# Nanobody mutations against a sigma-70 region 4 protein

The surface this nanobody covers is mostly helical, mixing tyrosines and aliphatic side chains with several glutamates and a few short loops. It belongs to an RNA polymerase sigma-70 region 4 domain-containing protein from Bacillota.

Target sequence: MKTFSMIREDLKNIRYYYSRQKEMTNSARIVGESTILKTIEAYNAAICQASPKLYELYVCMYVENKTQEAAAEEFGYAREHITRLNKQLLRFLQNHLTA

Starting nanobody: EVQLVESGGGLVQPGGSLTLSCAASGFTSPIILMAWYRQAPGKKRELVAGIFYGGSTDYADSVKGRFTISRDNAKNSVYLQMNSLRAEDTAVYYCAAHARGDENPPLFRRYWGQGTLVTVSS

Structure prediction before any mutation:
């Protein structure tokens, strides 16, 4: 059962992976990447069951590596709304990753 | 060669209606989510509406009740019905598609169309 702390760590690692993807060679990707790729696949499967808004938030922040401020502008929300939406995302992931 | 081709933009009077269409081609896996974004002059691009393969939808608050997103999964197409148009709806509208990319191993990617201009003016 994943805690919010474990989910935050996974999301941090996913975000880092996408931010560095263009710098990595295919060899480094094959050898060093199997665990993070399994994590990414699990999170991708879970997020496809979410609302479009939570899906877009996940992509915006963790795949495209945007800040909460940039995501707020993209969604047309106040920054406080993005914080609440991200908490909803964490709750959603907790409930779907334990299945 | 992934392609997203928008159509249906144009000039319309306030209170009028338009239907935008976006046809996707070149995808090797199902398109998970299709969305419409818009960018007004001098502003950043913003999410307007999104729709999952299974039909679940979300809308920006500014367009709820006026815009309807739909998709035809057999045609890999998404539509935006825009009613009760206002001057603030004037923007270039972009189709976006979320799918797994062609890389090995495949990762989530968001693909963009070229945009179609909607002008709401007297």
């Amino acid at each position: 059962m994943k805690t919010f702390s474990m989910i935050r760590e996974d999301l941090k690692n996913i975000r880092y992976y996408y931010s560095r993807q263009k710098e990595m060679t295919n060899s480094a990707r094959i050898v060093g990447e199997s665990t993070i790729l399994k994590t990414i696949e699990a999170y991708n499967a879970a997020i496809c069951q979410a609302s479009p808004k939570l899906y877009e938030l996940y992509v915006c922040m963790y795949v495209e590596n945007k800040t909460q401020e940039a995501a707020a502008e993209e969604f047309g929300y106040a920054r406080e709304h993005i914080t609440r939406l991200n908490k909803q995302l964490l709750r959603f992931l907790q409930n779907h990753l334990t299945a | 060669e992934v392609q997203l081709v928008e159509s249906g933009g144009g000039l319309v009077q306030p209170g009028g209606s338009l239907t935008l269409s976006c046809a996707a081609s070149g995808f090797t896996s199902p398109i998970i989510l299709m969305a419409w974004y818009r960018q007004a002059p001098g502003k950043k691009r913003e999410l307007v509406a999104g729709i999952f393969y299974g039909g679940s939808t979300d809308y920006a608050d500014s367009v709820k009740g006026r815009f309807t997103i739909s998709r035809d999964n057999a045609k890999n197409s998404v539509y935006l019905q825009m009613n009760s148009l206002r001057a603030e709806d004037t923007a270039v509208y972009y189709c976006a598609a979320h799918a797994r990319g062609d890389e090995n191993p495949p990762l989530f990617r968001r693909y963009w169309g070229q945009g179609t201009l909607v002008t709401v003016s007297s």

All structures and binding outcomes here are computed, and none comes from an experiment. Residues are numbered sequentially along each chain, not by an antibody scheme. Each step mutates the working design, the best nanobody so far, and is compared with it.

## Step 1: F108S

What happens when serine replaces Phe108 in CDR3?

Prediction: F108S is expected to reduce affinity. Phe108 rests against target Asn44, Ile47, Cys48, Tyr55 and Tyr58, whereas the serine variant cannot be placed reliably. A small polar side chain probably leaves this largely hydrophobic patch uncovered. Phe108 stays.

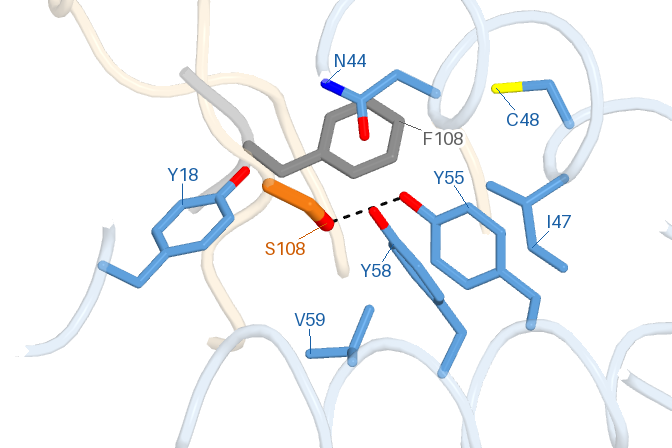
F108S near target Asn44, Ile47, Tyr55 and Tyr58, with the old side chain gray, the new one orange and target residues blue. In every panel, a dashed line is a polar contact in that particular model; the text goes by what most predictions agree on, which may be fewer bonds.

## Step 2: T57V

Does exchanging CDR2's Thr57 for valine matter?

Prediction: T57V leaves predicted affinity essentially unchanged. Both similarly shaped side chains only graze target Pro52, so the hydroxyl seems to matter little. The working design keeps threonine.

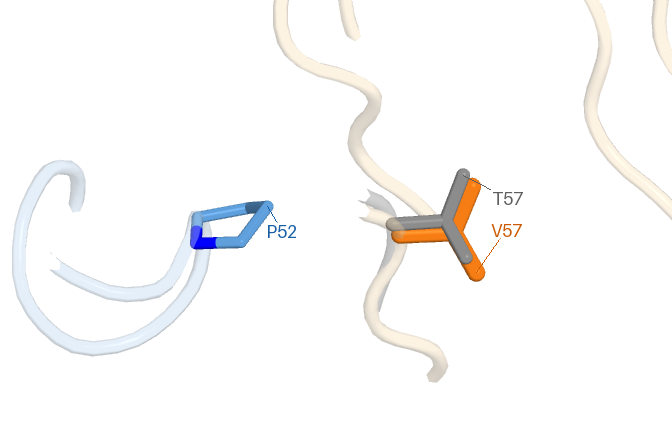
T57V beside target Pro52.

## Step 3: L33A

What follows from shortening Leu33 in CDR1 to alanine?

Prediction: With L33A, predicted affinity falls. Leucine lies against target Pro52, Tyr55 and Glu56, which a lone methyl group is probably too short to span. The variant has no dependable bound model, and Leu33 remains.

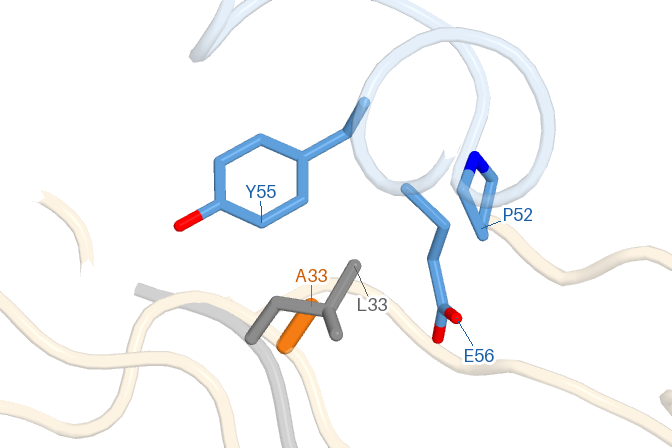
L33A with target Pro52, Tyr55 and Glu56.

## Step 4: L107Y

How does tyrosine compare with Leu107 in CDR3?

Prediction: L107Y is computed to be unfavorable. Leucine nestles among target Tyr17, Tyr18 and Gln21. A longer, rigid ring may fit poorly there, though the variant's placement is too uncertain to show this. Leucine is retained.

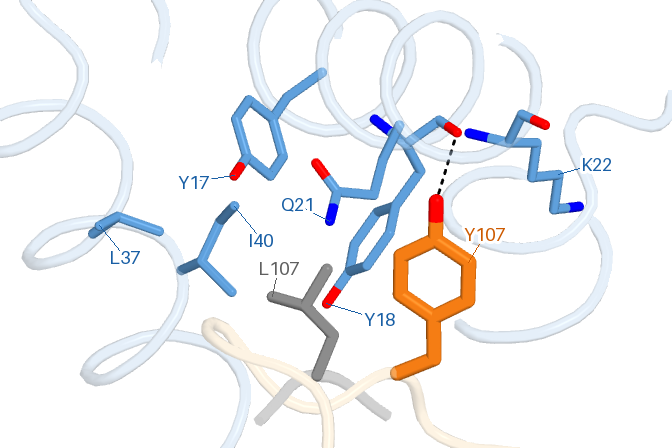
L107Y near target Tyr17, Tyr18 and Gln21.

## Step 5: R110H

What does histidine do in place of CDR3's Arg110?

Prediction: Predicted affinity is lower with R110H. Arginine forms salt bridges with target Glu56, Glu64 and Glu74, despite the target's positive Lys66 nearby. Histidine, shorter and mostly neutral, probably cannot satisfy this acidic cluster. No reliable complex emerges, and Arg110 stays.

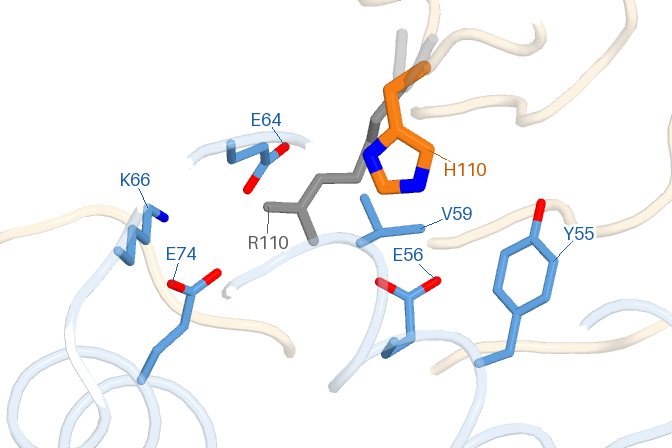
R110H among target Glu56, Glu64, Lys66 and Glu74.

## Step 6: P106K

What happens when Pro106 in CDR3 becomes lysine?

Prediction: P106K is expected to enhance affinity greatly. Proline has no lasting contact with the target, while lysine lies against target Glu41 and hydrogen-bonds through its backbone to target Asn44. The binder's neighboring Pro105 leaves target Leu37. A positive charge near a glutamate and a backbone freed from proline's ring may both help. P106K enters the working design.

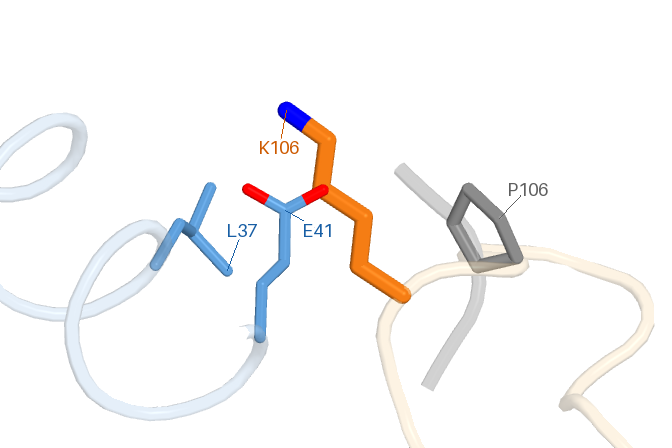
P106K with target Leu37 and Glu41.

## Step 7: R110Y

How does tyrosine fare in place of the binder's Arg110?

Prediction: Predicted affinity falls sharply with R110Y. Arginine pairs with target Glu56, Glu64 and Glu74, but the variant finds no trustworthy binding arrangement. Tyrosine's length and hydroxyl apparently cannot replace a positive charge, so arginine remains.

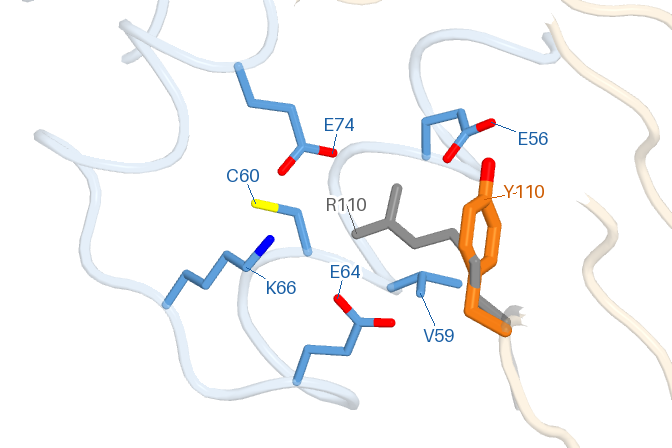
R110Y laid onto the earlier design's pose, near target Glu56, Glu64 and Glu74.

## Step 8: R110N

What about asparagine at the same position?

Prediction: R110N is computed to be strongly unfavorable. Asparagine can donate hydrogen bonds, but lacks the reach and charge that presumably let arginine engage the target's glutamates. Its complex is uncertain, and the mutation is dropped.

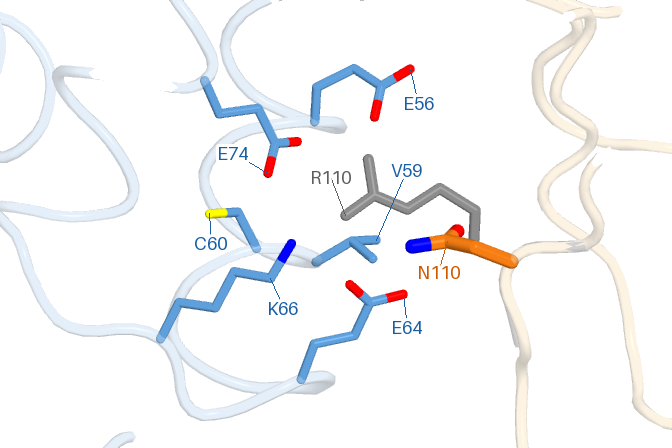
R110N superimposed on the earlier design's pose, with target Glu56, Glu64 and Glu74.

## Step 9: F108L

What is the effect of leucine in place of the binder's Phe108?

Prediction: Predicted affinity rises with F108L. Leucine keeps the backbone hydrogen bond to target Tyr18 and the contacts with target Asn44, Tyr55 and Tyr58, while giving up Ile47 and Cys48. Those losses do not explain the gain. Given the serine result, the site may prefer a hydrophobic side chain of moderate size. F108L is carried forward.

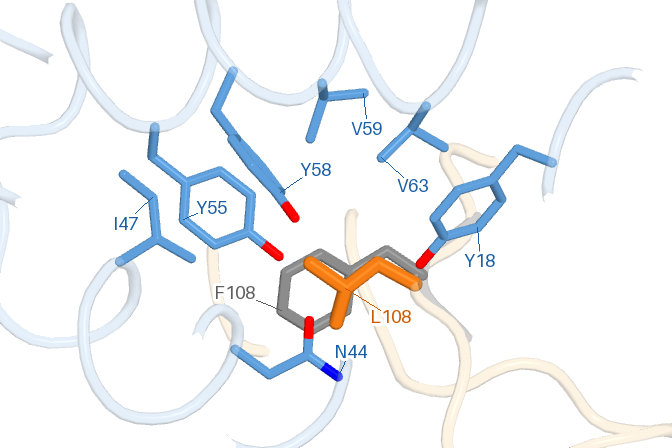
F108L among target Tyr18, Asn44, Tyr55 and Tyr58.

## Step 10: I32W

What comes of enlarging CDR1's Ile32 to tryptophan?

Prediction: I32W is expected to reduce affinity. Isoleucine touches target Cys48 and Tyr55, and tryptophan keeps only Cys48. Losing the tyrosine contact plausibly outweighs a new one between binder Arg110 and target Glu64. Ile32 stays.

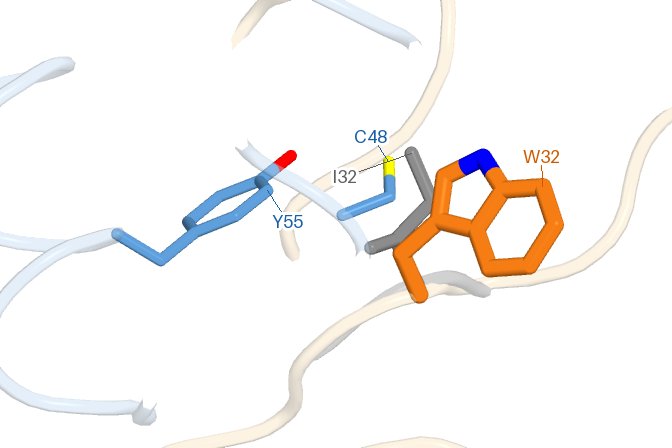
I32W beside target Cys48 and Tyr55.

## Step 11: L108I

Does it matter whether binder position 108 holds leucine or isoleucine?

Prediction: L108I is computed to be roughly neutral. The backbone bond to target Tyr18 and the contacts with target Asn44 and Tyr58 persist, while Val63 replaces Tyr55 as a partner. Either branching pattern seems to fit, and the working design keeps leucine.

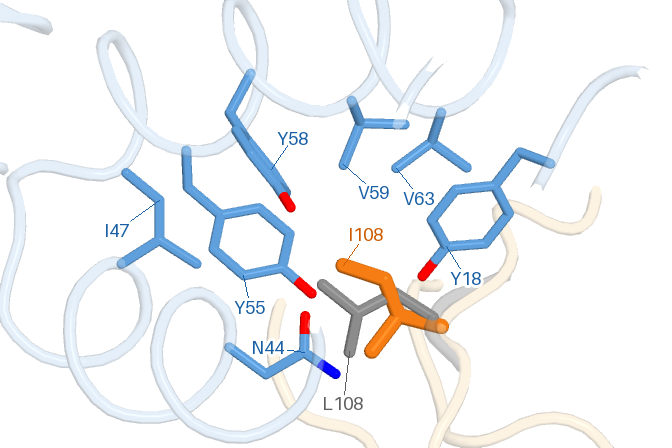
L108I near target Tyr18, Asn44, Tyr55, Tyr58 and Val63.

## Step 12: D58Q

What happens when glutamine replaces Asp58 in CDR2?

Prediction: Predicted affinity is higher with D58Q. Both residues touch target Pro52 and hydrogen-bond to the backbone of target Lys53, though glutamine no longer rests against that lysine. In the framework, binder Tyr37 gains target Phe75, and binder Lys44 meets target Gly76 and bonds to the backbone of Tyr77. Binder Leu47 loses its backbone bond with target Glu74, and binder Leu108 leaves target Tyr58.

Removing a negative charge may suit this glutamate-rich surface, but the framework shift could also contribute. D58Q joins the working design.

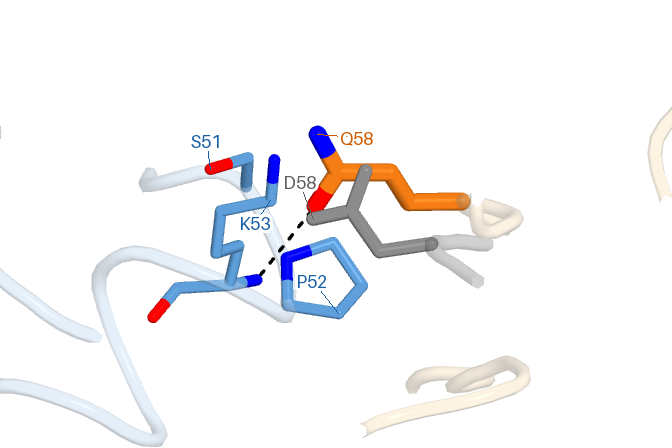
D58Q with target Ser51, Pro52 and Lys53.

## Step 13: G50R

How does the design respond to arginine at CDR2's Gly50?

Prediction: G50R is expected to reduce affinity greatly. Glycine only brushes target Pro52, whereas arginine contacts target Phe75 and forms a salt bridge with Glu56. Binder Lys44 also gains a salt bridge, to target Glu73. However, binder Tyr37 loses its hydrogen bond and packing with target Glu56, and binder Leu33 loses target Pro52. The bulky newcomer seems to displace contacts worth more than it adds. Gly50 stays.

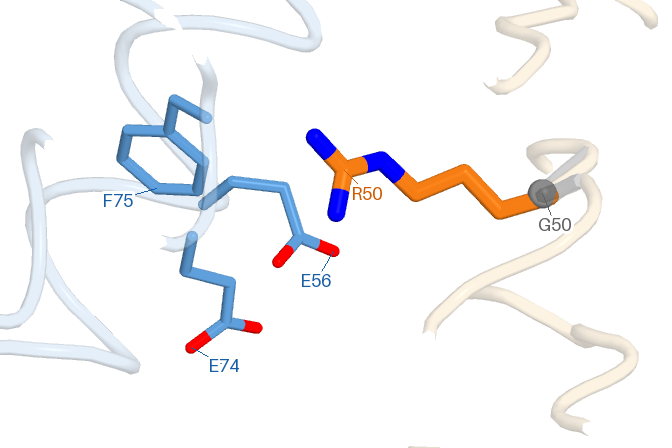
G50R with the old binder laid onto the new pose, near target Glu56, Glu74 and Phe75.

## Step 14: R100Q

What follows when CDR3's Arg100 becomes glutamine?

Prediction: R100Q is computed to be unfavorable. Arginine just grazes target Asn44, and glutamine has no stable partner, so local contacts explain little. Elsewhere, binder Tyr37 and Lys44 lose their hold on target Phe75, Gly76 and Tyr77, while binder Ile32, Leu47 and Ser56 gain contacts. The effect may be indirect, and Arg100 is kept.

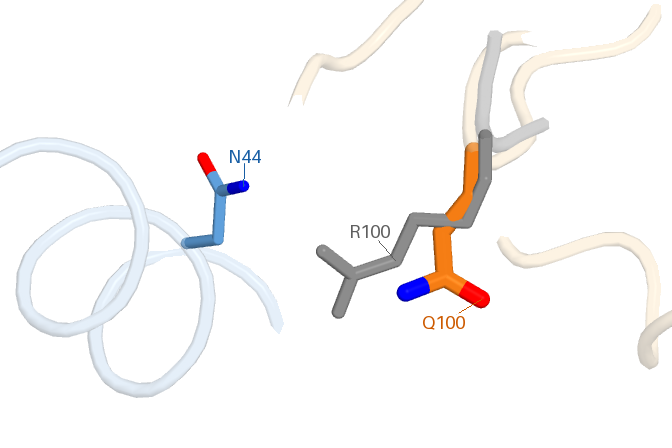
R100Q beside target Asn44.

## Step 15: R100F

And how does phenylalanine fare at that position?

Prediction: Predicted affinity falls with R100F. The ring meets target Asn44 more fully than arginine does, and binder Ile32, Leu47 and Gln58 gain contacts. Yet binder Tyr37 loses packing with target Glu56 and Phe75, as does binder Lys44 with target Gly76. Both replacements remove a positive charge, which may matter near an acidic surface. Arginine remains.

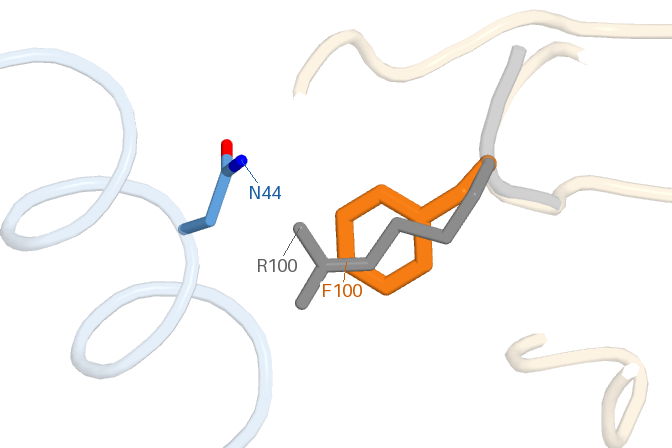
R100F next to target Asn44.

## Step 16: K106P

What does returning binder Lys106 to proline do?

Prediction: Predicted affinity is much lower with K106P. Lysine here touches target Leu37, forms a salt bridge with Glu41 and bonds through its backbone to Asn44. Proline merely skims Asn44, and contacts elsewhere are reshuffled. This mirrors step 6, suggesting that lysine anchors this part of CDR3. Lys106 stays.

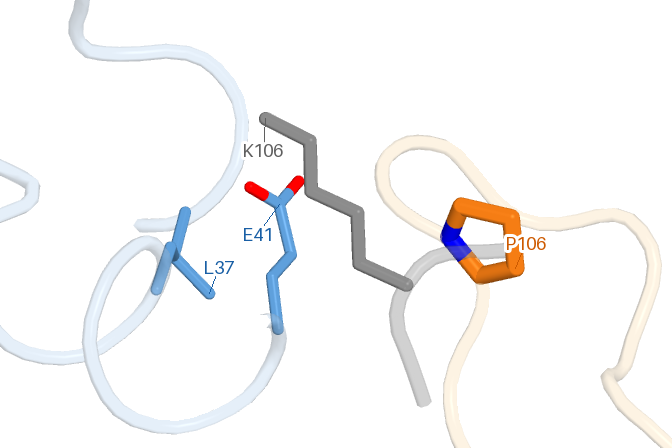
K106P near target Leu37 and Glu41.

## Step 17: R110W

What is the effect of tryptophan in place of the binder's Arg110?

Prediction: R110W is computed to be highly unfavorable. Arginine contacts target Val59 as well as bridging Glu56, Glu64 and Glu74, while the variant cannot be positioned with confidence. A large neutral ring presumably leaves those acids uncompensated. Arg110 is retained.

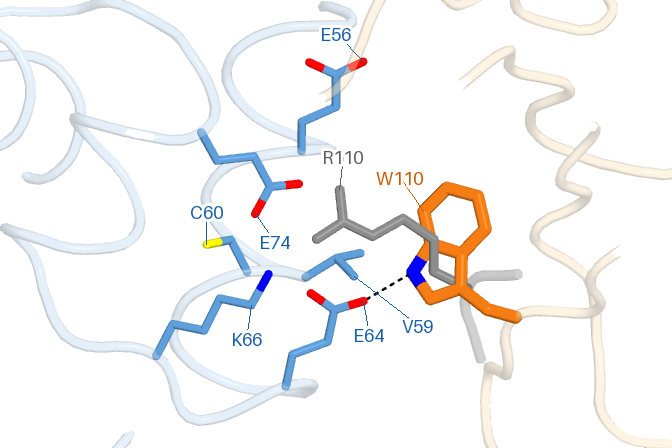
R110W among target Glu56, Val59, Glu64 and Glu74.

## The final design: P106K+F108L+D58Q

The best design of the series carries P106K+F108L+D58Q. Its predicted affinity is far higher than that of the start, and its interface is modelled with confidence.

Final nanobody: EVQLVESGGGLVQPGGSLTLSCAASGFTSPIILMAWYRQAPGKKRELVAGIFYGGSTQYADSVKGRFTISRDNAKNSVYLQMNSLRAEDTAVYYCAAHARGDENPKLLRRYWGQGTLVTVSS

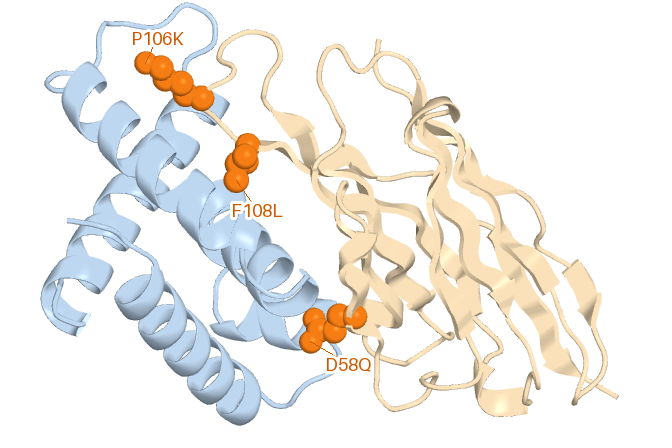
The whole final complex, with the target pale blue, the binder pale orange and the side chains that differ from the start as orange spheres.

## What this target wants from a binder

The predictions favor positive CDR3 side chains facing the target's acids: Arg110 at Glu56, Glu64 and Glu74, and Lys106 at Glu41. They also prefer the binder's Arg100 over glutamine or phenylalanine, and Gln58 over aspartate, for less clear reasons.

For packing, they favor medium-sized aliphatic side chains. Binder Ile32 and Leu33 sit against target Tyr55, binder Leu107 against target Tyr17 and Tyr18, and leucine or isoleucine at binder position 108 beside target Asn44. The binder's Tyr37, Lys44, Arg45, Leu47, Phe52 and His98 complete the modelled interface, but their preferences are untested.

On the binder, the predictions argue against neutral replacements at 110, proline at 106, very small side chains at 33 or 108, and large aromatic rings at 32 or 107. Positive charge also needs room: arginine at 50 makes a salt bridge yet sharply lowers predicted affinity, apparently by disturbing its neighbors' contacts.